The target is a PadR family transcriptional regulator from Micromonosporaceae: MVLDDVLLALLGGRDSSAWELRQRHDEIFGSARRMDIVRVMAAVTRLERSGFLRVDAAVPARMASGNRRTCSLTAAGRQRQRAWLCDLTPEVSIEDVYVRGMLAVEAADEATFDTFVRNGLAVTRARMLALGDDAAGAAAVTRAKAAFERETVRALAMWLHQLPDHRYPRSAAG

The starting design is a 78-residue minibinder: MTERDVRDHTALAQREFRAAGVDLNSYPDIVGDGLLKFLNYAAGIPPEVLNTPEFLRDAREVARFFAREILKATAAAQ

Predicted starting complex, target first:
């Protein structure tokens, strides 16, 4: 299910074949193992059945023309993509914010990207507030865990503040 | 894709369909739909990749995926 939203997010930036979607996913999220093409194919099939993307029709004569077949978002797919990138509740994990942030840089329109950054920063502020009440009587492990989480939330906030500079490099510097 | 590429990849998919237990002559609309979806996947592949051994390995896996989808659809139609 998370894969489905990742693929829709990528399609928000440009139309892509299933093979290109796997390549784009791996370029962003890289790992020792490449994403299984069957998982991508299953997700594309599921999303097409549910009406979120359209795969250009392939017939033998048209394929002989040399045009590549691509997936594209439907109106419902575009709406789902924008909503998913920006639906950052307090329960969303730090890792989920990172994943959506990478996809927002790569593939979101400007309005959606700006909304994502704003909502992401709001989440970090809410989490810092929740962590601000250290339990002075808590076990050492509990204090250490809270301290680690606090630093992680700070790093995420710093990254989110810098994300527009990565998305929109200053043209005067070259 | 060339006409030859379409023929070669159709043959590849049909071999995998038969190996998975698909009767190519039963439910020709369901089987035909699965084949077209496979060929749509193949049409999205850059020409320089389409016939490489690495891609053909992936293509057999994708064909097997569509064979399972055909088997599910034919079972539901009975």
């Amino acid at each position: 299910m998370v894969l489905d939203d990742v693929l829709l997010a990528l399609l928000g930036g440009r139309d892509s074949s299933a093979w290109e979607l796997r390549q784009r996913h791996d370029e962003i999220f890289g790992s020792a193992r490449r994403m299984d093409i069957v998982r991508v194919m299953a997700a594309v099939t599921r999303l097409e059945r549910s009406g979120f993307l359209r795969v250009d029709a392939a017939v033998p004569a048209r394929m002989a023309s040399g045009n590549r077949r691509t997936c594209s978002l439907t109106a419902a797919g575009r709406q789902r993509q924008r909503a998913w990138l920006c639906d950052l509740t307090p329960e969303v994990s730090i890792e989920d914010v990172y994943v959506r942030g990478m996809l927002a840089v790569e593939a979101a329109d400007e309005a959606t990207f700006d909304t994502f950054v704003r909502n992401g920063l709001a989440v970090t502020r809410a989490r810092m507030l929740a962590l601000g009440d250290d339990a002075a009587g808590a076990a050492a492990v509990t204090r250490a865990k809270a301290a680690f989480e606090r630093e992680t939330v700070r790093a995420l906030a710093m990254w989110l503040h810098q994300l527009p500079d990565h998305r929109y490099p200053r043209s005067a510097a070259g | 894709m060339t006409e030859r590429d379409v023929r070669d990849h159709t043959a590849l998919a049909q071999r995998e369909f038969r190996a998975a237990g698909v009767d190519l002559n039963s439910y020709p609309d369901i089987v035909g739909d699965g084949l077209l979806k496979f060929l749509n996947y193949a049409a999205g592949i850059p020409p320089e990749v389409l016939n490489t051994p690495e891609f053909l390995r992936d293509a057999r896996e994708v064909a097997r995926f569509f064979a399972r989808e055909i088997l599910k659809a034919t079972a539901a139609a009975q």

The site on the target combines a helical face, some strand and nearby loops. It offers nonpolar side chains, including Ala18, Trp19, Ile37, Val38, Met41, Val44 and Val55, among charged ones such as Arg22, Asp36, Arg49 and Arg69. All structures and outcomes here are computed rather than measured.

## Step 1: Positions 40 and 69

The binder takes two substitutions, asparagine 40 to aspartate in helix 2 and glutamate 69 to glutamine in helix 3. The starting design cannot be placed reliably on the target, so neither residue has contacts to report.

The pair is predicted to be deleterious, and the start is retained. This variant also lacks a dependable binding mode, which leaves no structural explanation.

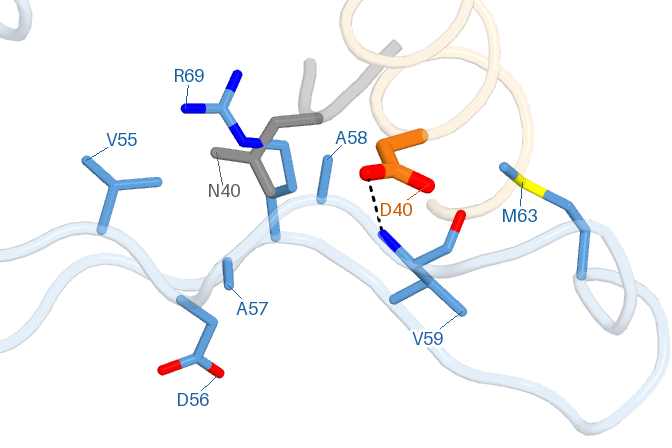
Asparagine 40 to aspartate, with the old side chain in gray, the new one in orange, and target residues including Val55, Asp56, Ala58 and Arg69 in blue. These views use one predicted model apiece and draw its polar contacts as dashes; the description keeps to bonds found in a majority of the models.

## Step 2: Position 61

Next is a charge reversal in helix 3, glutamate 61 to arginine, again with no reliable contacts to start from.

It is predicted to be beneficial and gives the best design so far. The binder now has a defined placement, with Arg61 forming a salt bridge to target Asp36 and resting against Val38. Glutamate would probably repel Asp36, whereas arginine complements it.

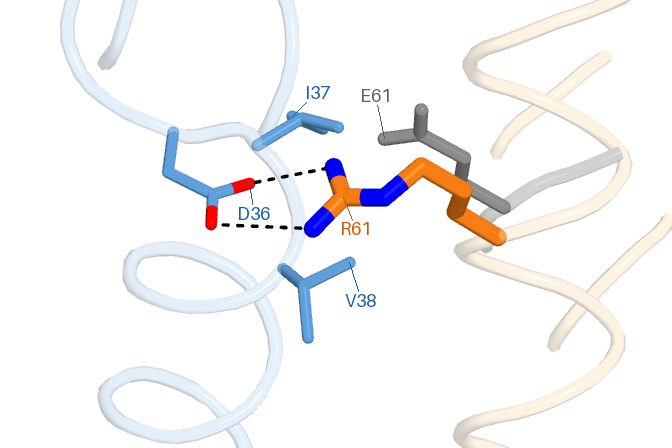
Glutamate 61 to arginine, beside target Asp36, Ile37 and Val38.

## Step 3: Positions 43 and 54

This step combines alanine 43 to valine in helix 2 with glutamate 54 to glutamine in helix 3. Ala43 lies against target Arg69, while Glu54 has no consistent partner.

Together they are predicted to be deleterious, so both are dropped. Val43 only grazes target Met63 and Arg68, and Gln54 remains unengaged. Branched valine may fit poorly where alanine sat, but the lost charge at position 54 could also matter.

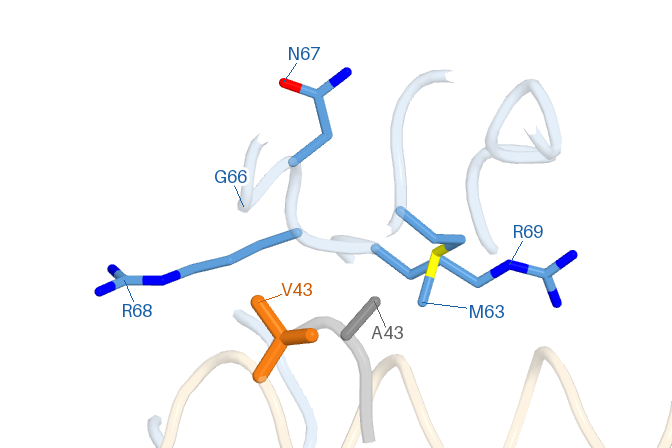
Alanine 43 to valine, near target Met63, Arg68 and Arg69.

## Step 4: Position 47

Proline 47 to alanine alters a binder loop residue that makes no lasting contact with the target.

The substitution is predicted to be neutral, and proline stays. Alanine finds no partner either, suggesting that the interface does not depend on proline's rigid ring here.

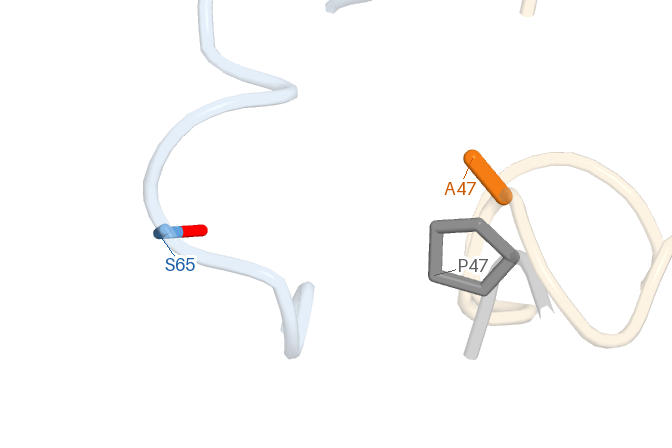
Proline 47 to alanine, with target Ser65.

## Step 5: Tryptophan at positions 40 and 69

Asparagine 40 to tryptophan comes with glutamate 69 to tryptophan. In the best design so far, Asn40 touches target Ala58 and hydrogen-bonds to its backbone, and Glu69 forms a salt bridge with target Arg49.

The combination is predicted to be beneficial, and both carry forward. Trp40 settles among target Ala18, Met41, Val44, Val55, Arg69, Thr70 and Cys71, with a hydrogen bond to the Thr70 backbone. Trp69 has no stable contact. Elsewhere, binder Lys37 gains a salt bridge to target Glu48, and binder Phe65 loses contact with target Met41. An indole ring suits the largely nonpolar pocket around position 40, though this step alone cannot assign the credit.

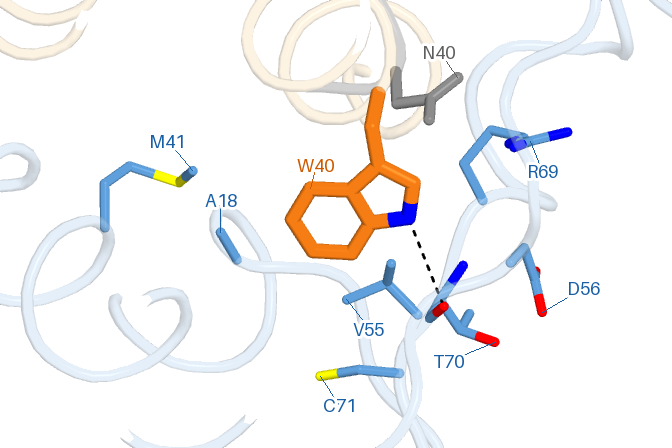
Asparagine 40 to tryptophan, among target Ala18, Met41, Val55, Thr70 and Cys71.

## Step 6: Position 40 alone

Tryptophan 40 to asparagine reverts just the binder residue occupying that pocket.

The reversal is predicted to be strongly deleterious, so Trp40 stays. Asn40 touches only target Ala58 and Arg69. This isolates the value of tryptophan, which probably comes from filling the pocket while donating a hydrogen bond through its ring NH.

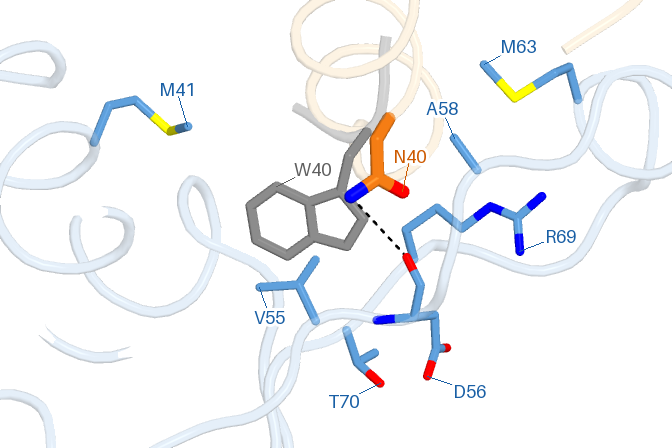
Tryptophan 40 to asparagine, with target Met41, Val55, Ala58, Arg69 and Thr70.

## Step 7: Position 61 again

Arginine 61 to isoleucine replaces the binder's partner for target Asp36 and Val38.

This is predicted to be strongly deleterious, and Arg61 is kept. The variant can no longer be placed with confidence. Isoleucine could in principle pack against valine, but like the original glutamate it offers Asp36 no positive charge, which appears to be the important feature.

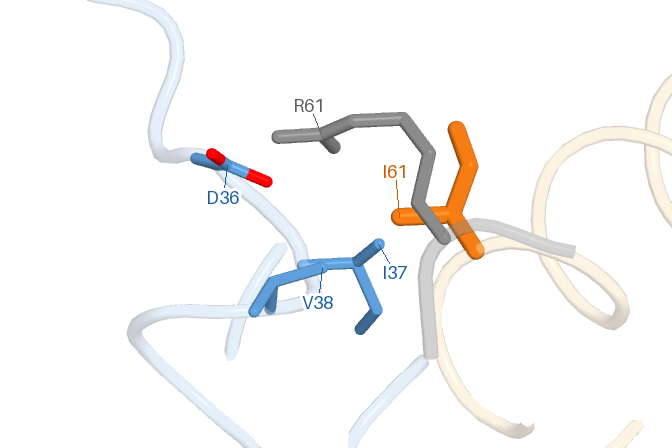
Arginine 61 to isoleucine, beside target Asp36, Ile37 and Val38.

## Step 8: Positions 36 and 40

Within helix 2, leucine 36 to glutamine accompanies tryptophan 40 to asparagine. Leu36 rests on target Ala58, and Trp40 fills its pocket.

The double substitution is predicted to be strongly deleterious and is set aside. Gln36 still touches Ala58. Asn40 contacts target Val55 and Arg69, hydrogen-bonding to Arg69 and the Ala58 backbone, while binder Phe65 picks up target Met41 and Thr45. These contacts apparently cannot replace the indole, whose removal was enough for a large drop in step 6.

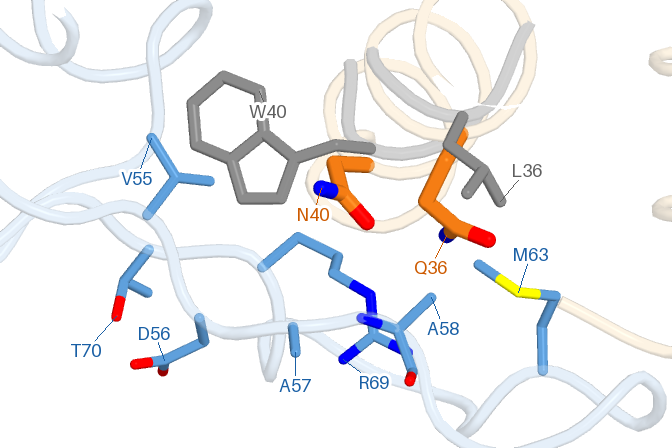
Tryptophan 40 to asparagine and leucine 36 to glutamine, near target Val55, Ala58 and Arg69.

## Step 9: Position 69 alone

Tryptophan 69 to glutamate restores the starting residue at a binder position that currently has no steady partner.

Predicted to be beneficial, it becomes part of the best design so far. Glu69 regains its salt bridge with target Arg49, the likely source of the gain. Step 5 therefore seems to have combined a helpful substitution at position 40 with a costly one at 69.

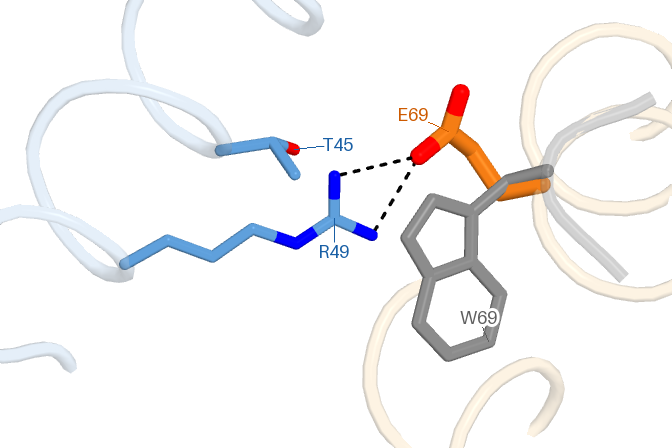
Tryptophan 69 to glutamate, with target Thr45 and Arg49.

## Step 10: Position 66

Phenylalanine 66 to tryptophan enlarges a helix 3 ring that lies against target Met41.

The larger ring is predicted to be strongly deleterious, and Phe66 remains. Trp66 still touches Met41, and binder Trp40 adds contact with target Asp56, so the contacts do not explain the drop. Crowding within the binder is one possibility.

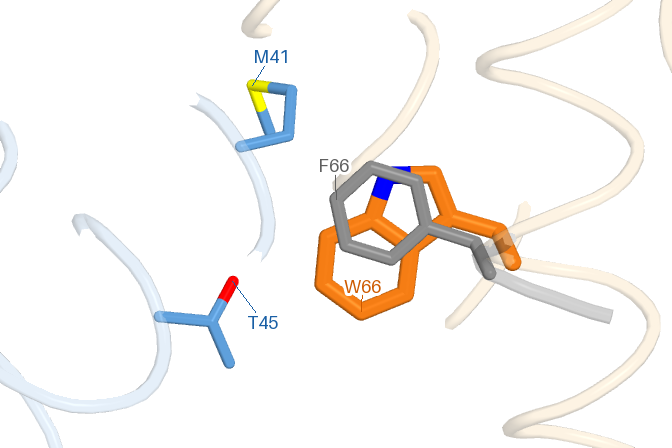
Phenylalanine 66 to tryptophan, beside target Met41 and Thr45.

## Step 11: Position 36 alone

Leucine 36 to glutamine now comes by itself. In the best design so far, Leu36 touches target Ala58 and Pro60.

The effect is predicted to be neutral, and leucine is retained. Gln36 makes no persistent contact, and binder Leu39 loses target Met63. These particular loop contacts seem to contribute little, which supports attributing the drop in step 8 mainly to position 40.

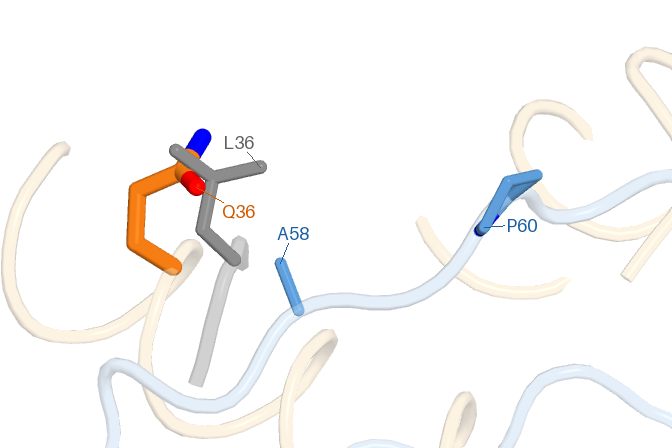
Leucine 36 to glutamine, near target Ala58 and Pro60.

## Step 12: Position 6

In helix 1, valine 6 to tryptophan replaces a small side chain that meets target Met63 and Ala64.

This substitution is predicted to be deleterious and is not kept. Trp6 instead touches target Ala58, Val59 and Pro60, while binder Leu36 and Leu39 lose target Pro60 and Met63, respectively. Similar losses were tolerated in step 11, so the likelier cost is losing valine's own contacts or accommodating the bulky ring.

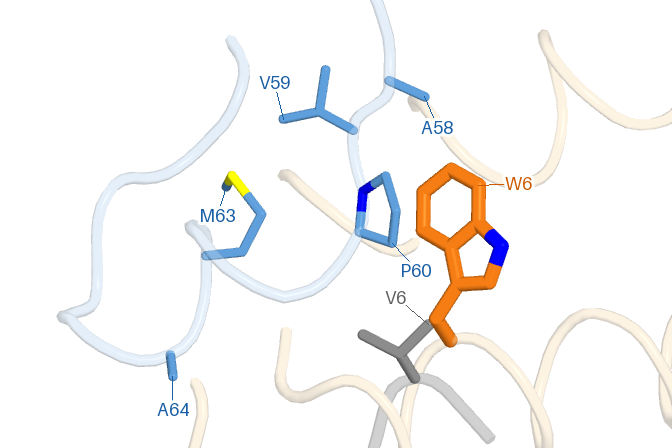
Valine 6 to tryptophan, with target Ala58, Val59, Pro60, Met63 and Ala64.

## Step 13: Aspartate at position 69

Glutamate 69 to aspartate shortens the binder's partner for target Arg49 by one methylene group.

The shorter acid is predicted to be strongly deleterious, so Glu69 stays. Asp69 keeps the salt bridge, leaving the result unexplained by contacts. Aspartate's lower helix propensity or a strained reach to Arg49 may contribute.

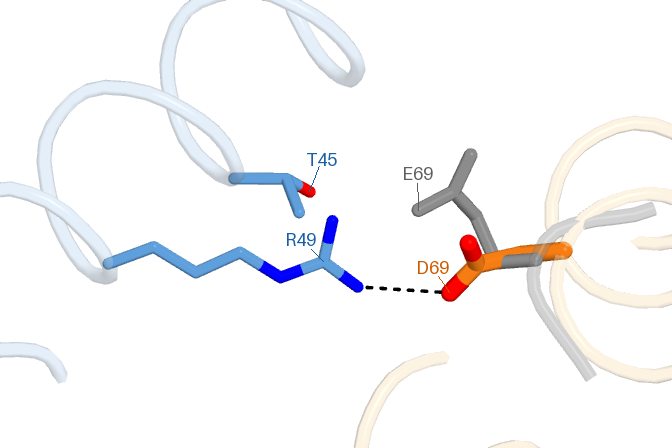
Glutamate 69 to aspartate, beside target Thr45 and Arg49.

## Step 14: Positions 41 and 44

Helix 2 takes tyrosine 41 to valine and glycine 44 to glutamine. Tyr41 packs against target Ala18, Ile37 and Met41, and the Gly44 backbone hydrogen-bonds to target Ser17.

Jointly, these are predicted to be strongly deleterious, and neither is adopted. No reliable binding mode remains. Valine may cover too little nonpolar surface, or glutamine may obstruct a close backbone approach, but their effects cannot be separated.

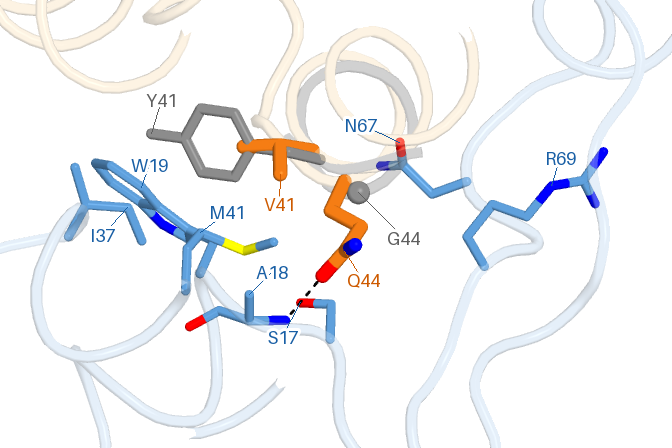
Glycine 44 to glutamine and tyrosine 41 to valine, near target Ser17, Ala18, Ile37 and Met41.

## Step 15: Position 55

Phenylalanine 55 to asparagine changes a helix 3 residue that only brushes target Trp19.

The substitution is predicted to be beneficial and is kept. Asn55 touches Trp19 just as lightly, and binder Trp40 gains contact with target Asp56. That contact also appeared in step 10, so it is no clear explanation. A small polar residue may simply suit this position better than an underused aromatic ring.

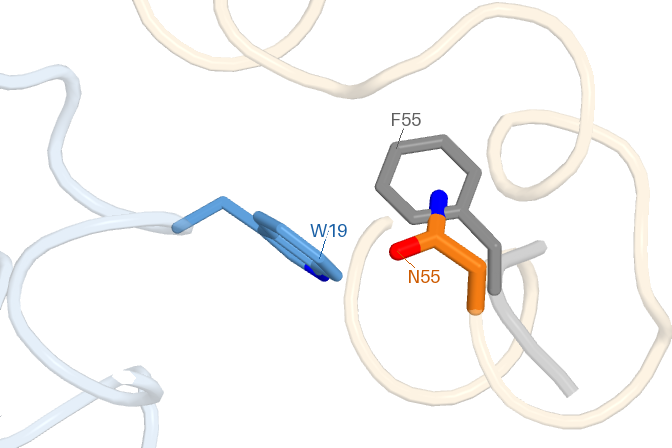
Phenylalanine 55 to asparagine, beside target Trp19.

## What the predictions favor

The best design overall comes from step 15: MTERDVRDHTALAQREFRAAGVDLNSYPDIVGDGLLKFLWYAAGIPPEVLNTPENLRDARRVARFFAREILKATAAAQ

It differs from the start by Trp40, Asn55 and Arg61, and is predicted to be far better, with a confidently modelled interface.

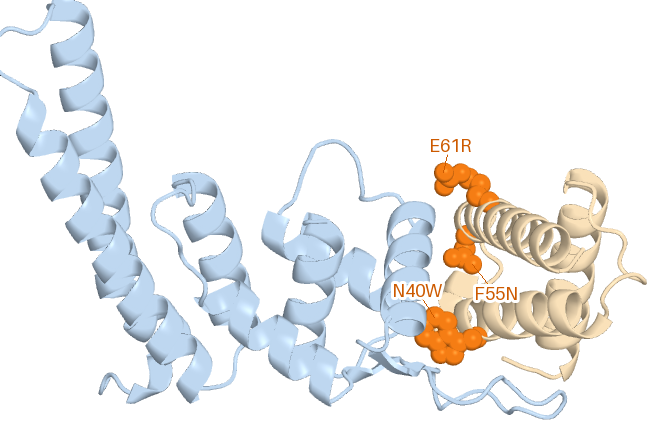
The final complex, with the target in pale blue, the binder in pale orange, and side chains that differ from the start as orange spheres.

The predictions favor a binder with tryptophan at position 40, filling the pocket around target Met41, Val44 and Val55. They also favor matched charges on helix 3: arginine at 61 for target Asp36, and glutamate at 69 for target Arg49. Binder Glu54 and Asp58 form further modelled salt bridges with target Arg34 and Arg22, though neither is tested alone.

Nonpolar packing completes the modelled interface. Binder Tyr41, Val62, Phe65 and Phe66 gather around target Met41, while binder Ile45, Pro46 and Val49 cover target Trp19. Binder positions 36 and 47 tolerate the substitutions tried, and 55 favors asparagine over phenylalanine.

In the binder, the predictions argue against tryptophan at 6, 66 or 69, aspartate at 69, asparagine at 40, and losing the positive charge at 61. On the evidence of paired substitutions only, they also favor keeping Tyr41 aromatic and Ala43 and Gly44 small.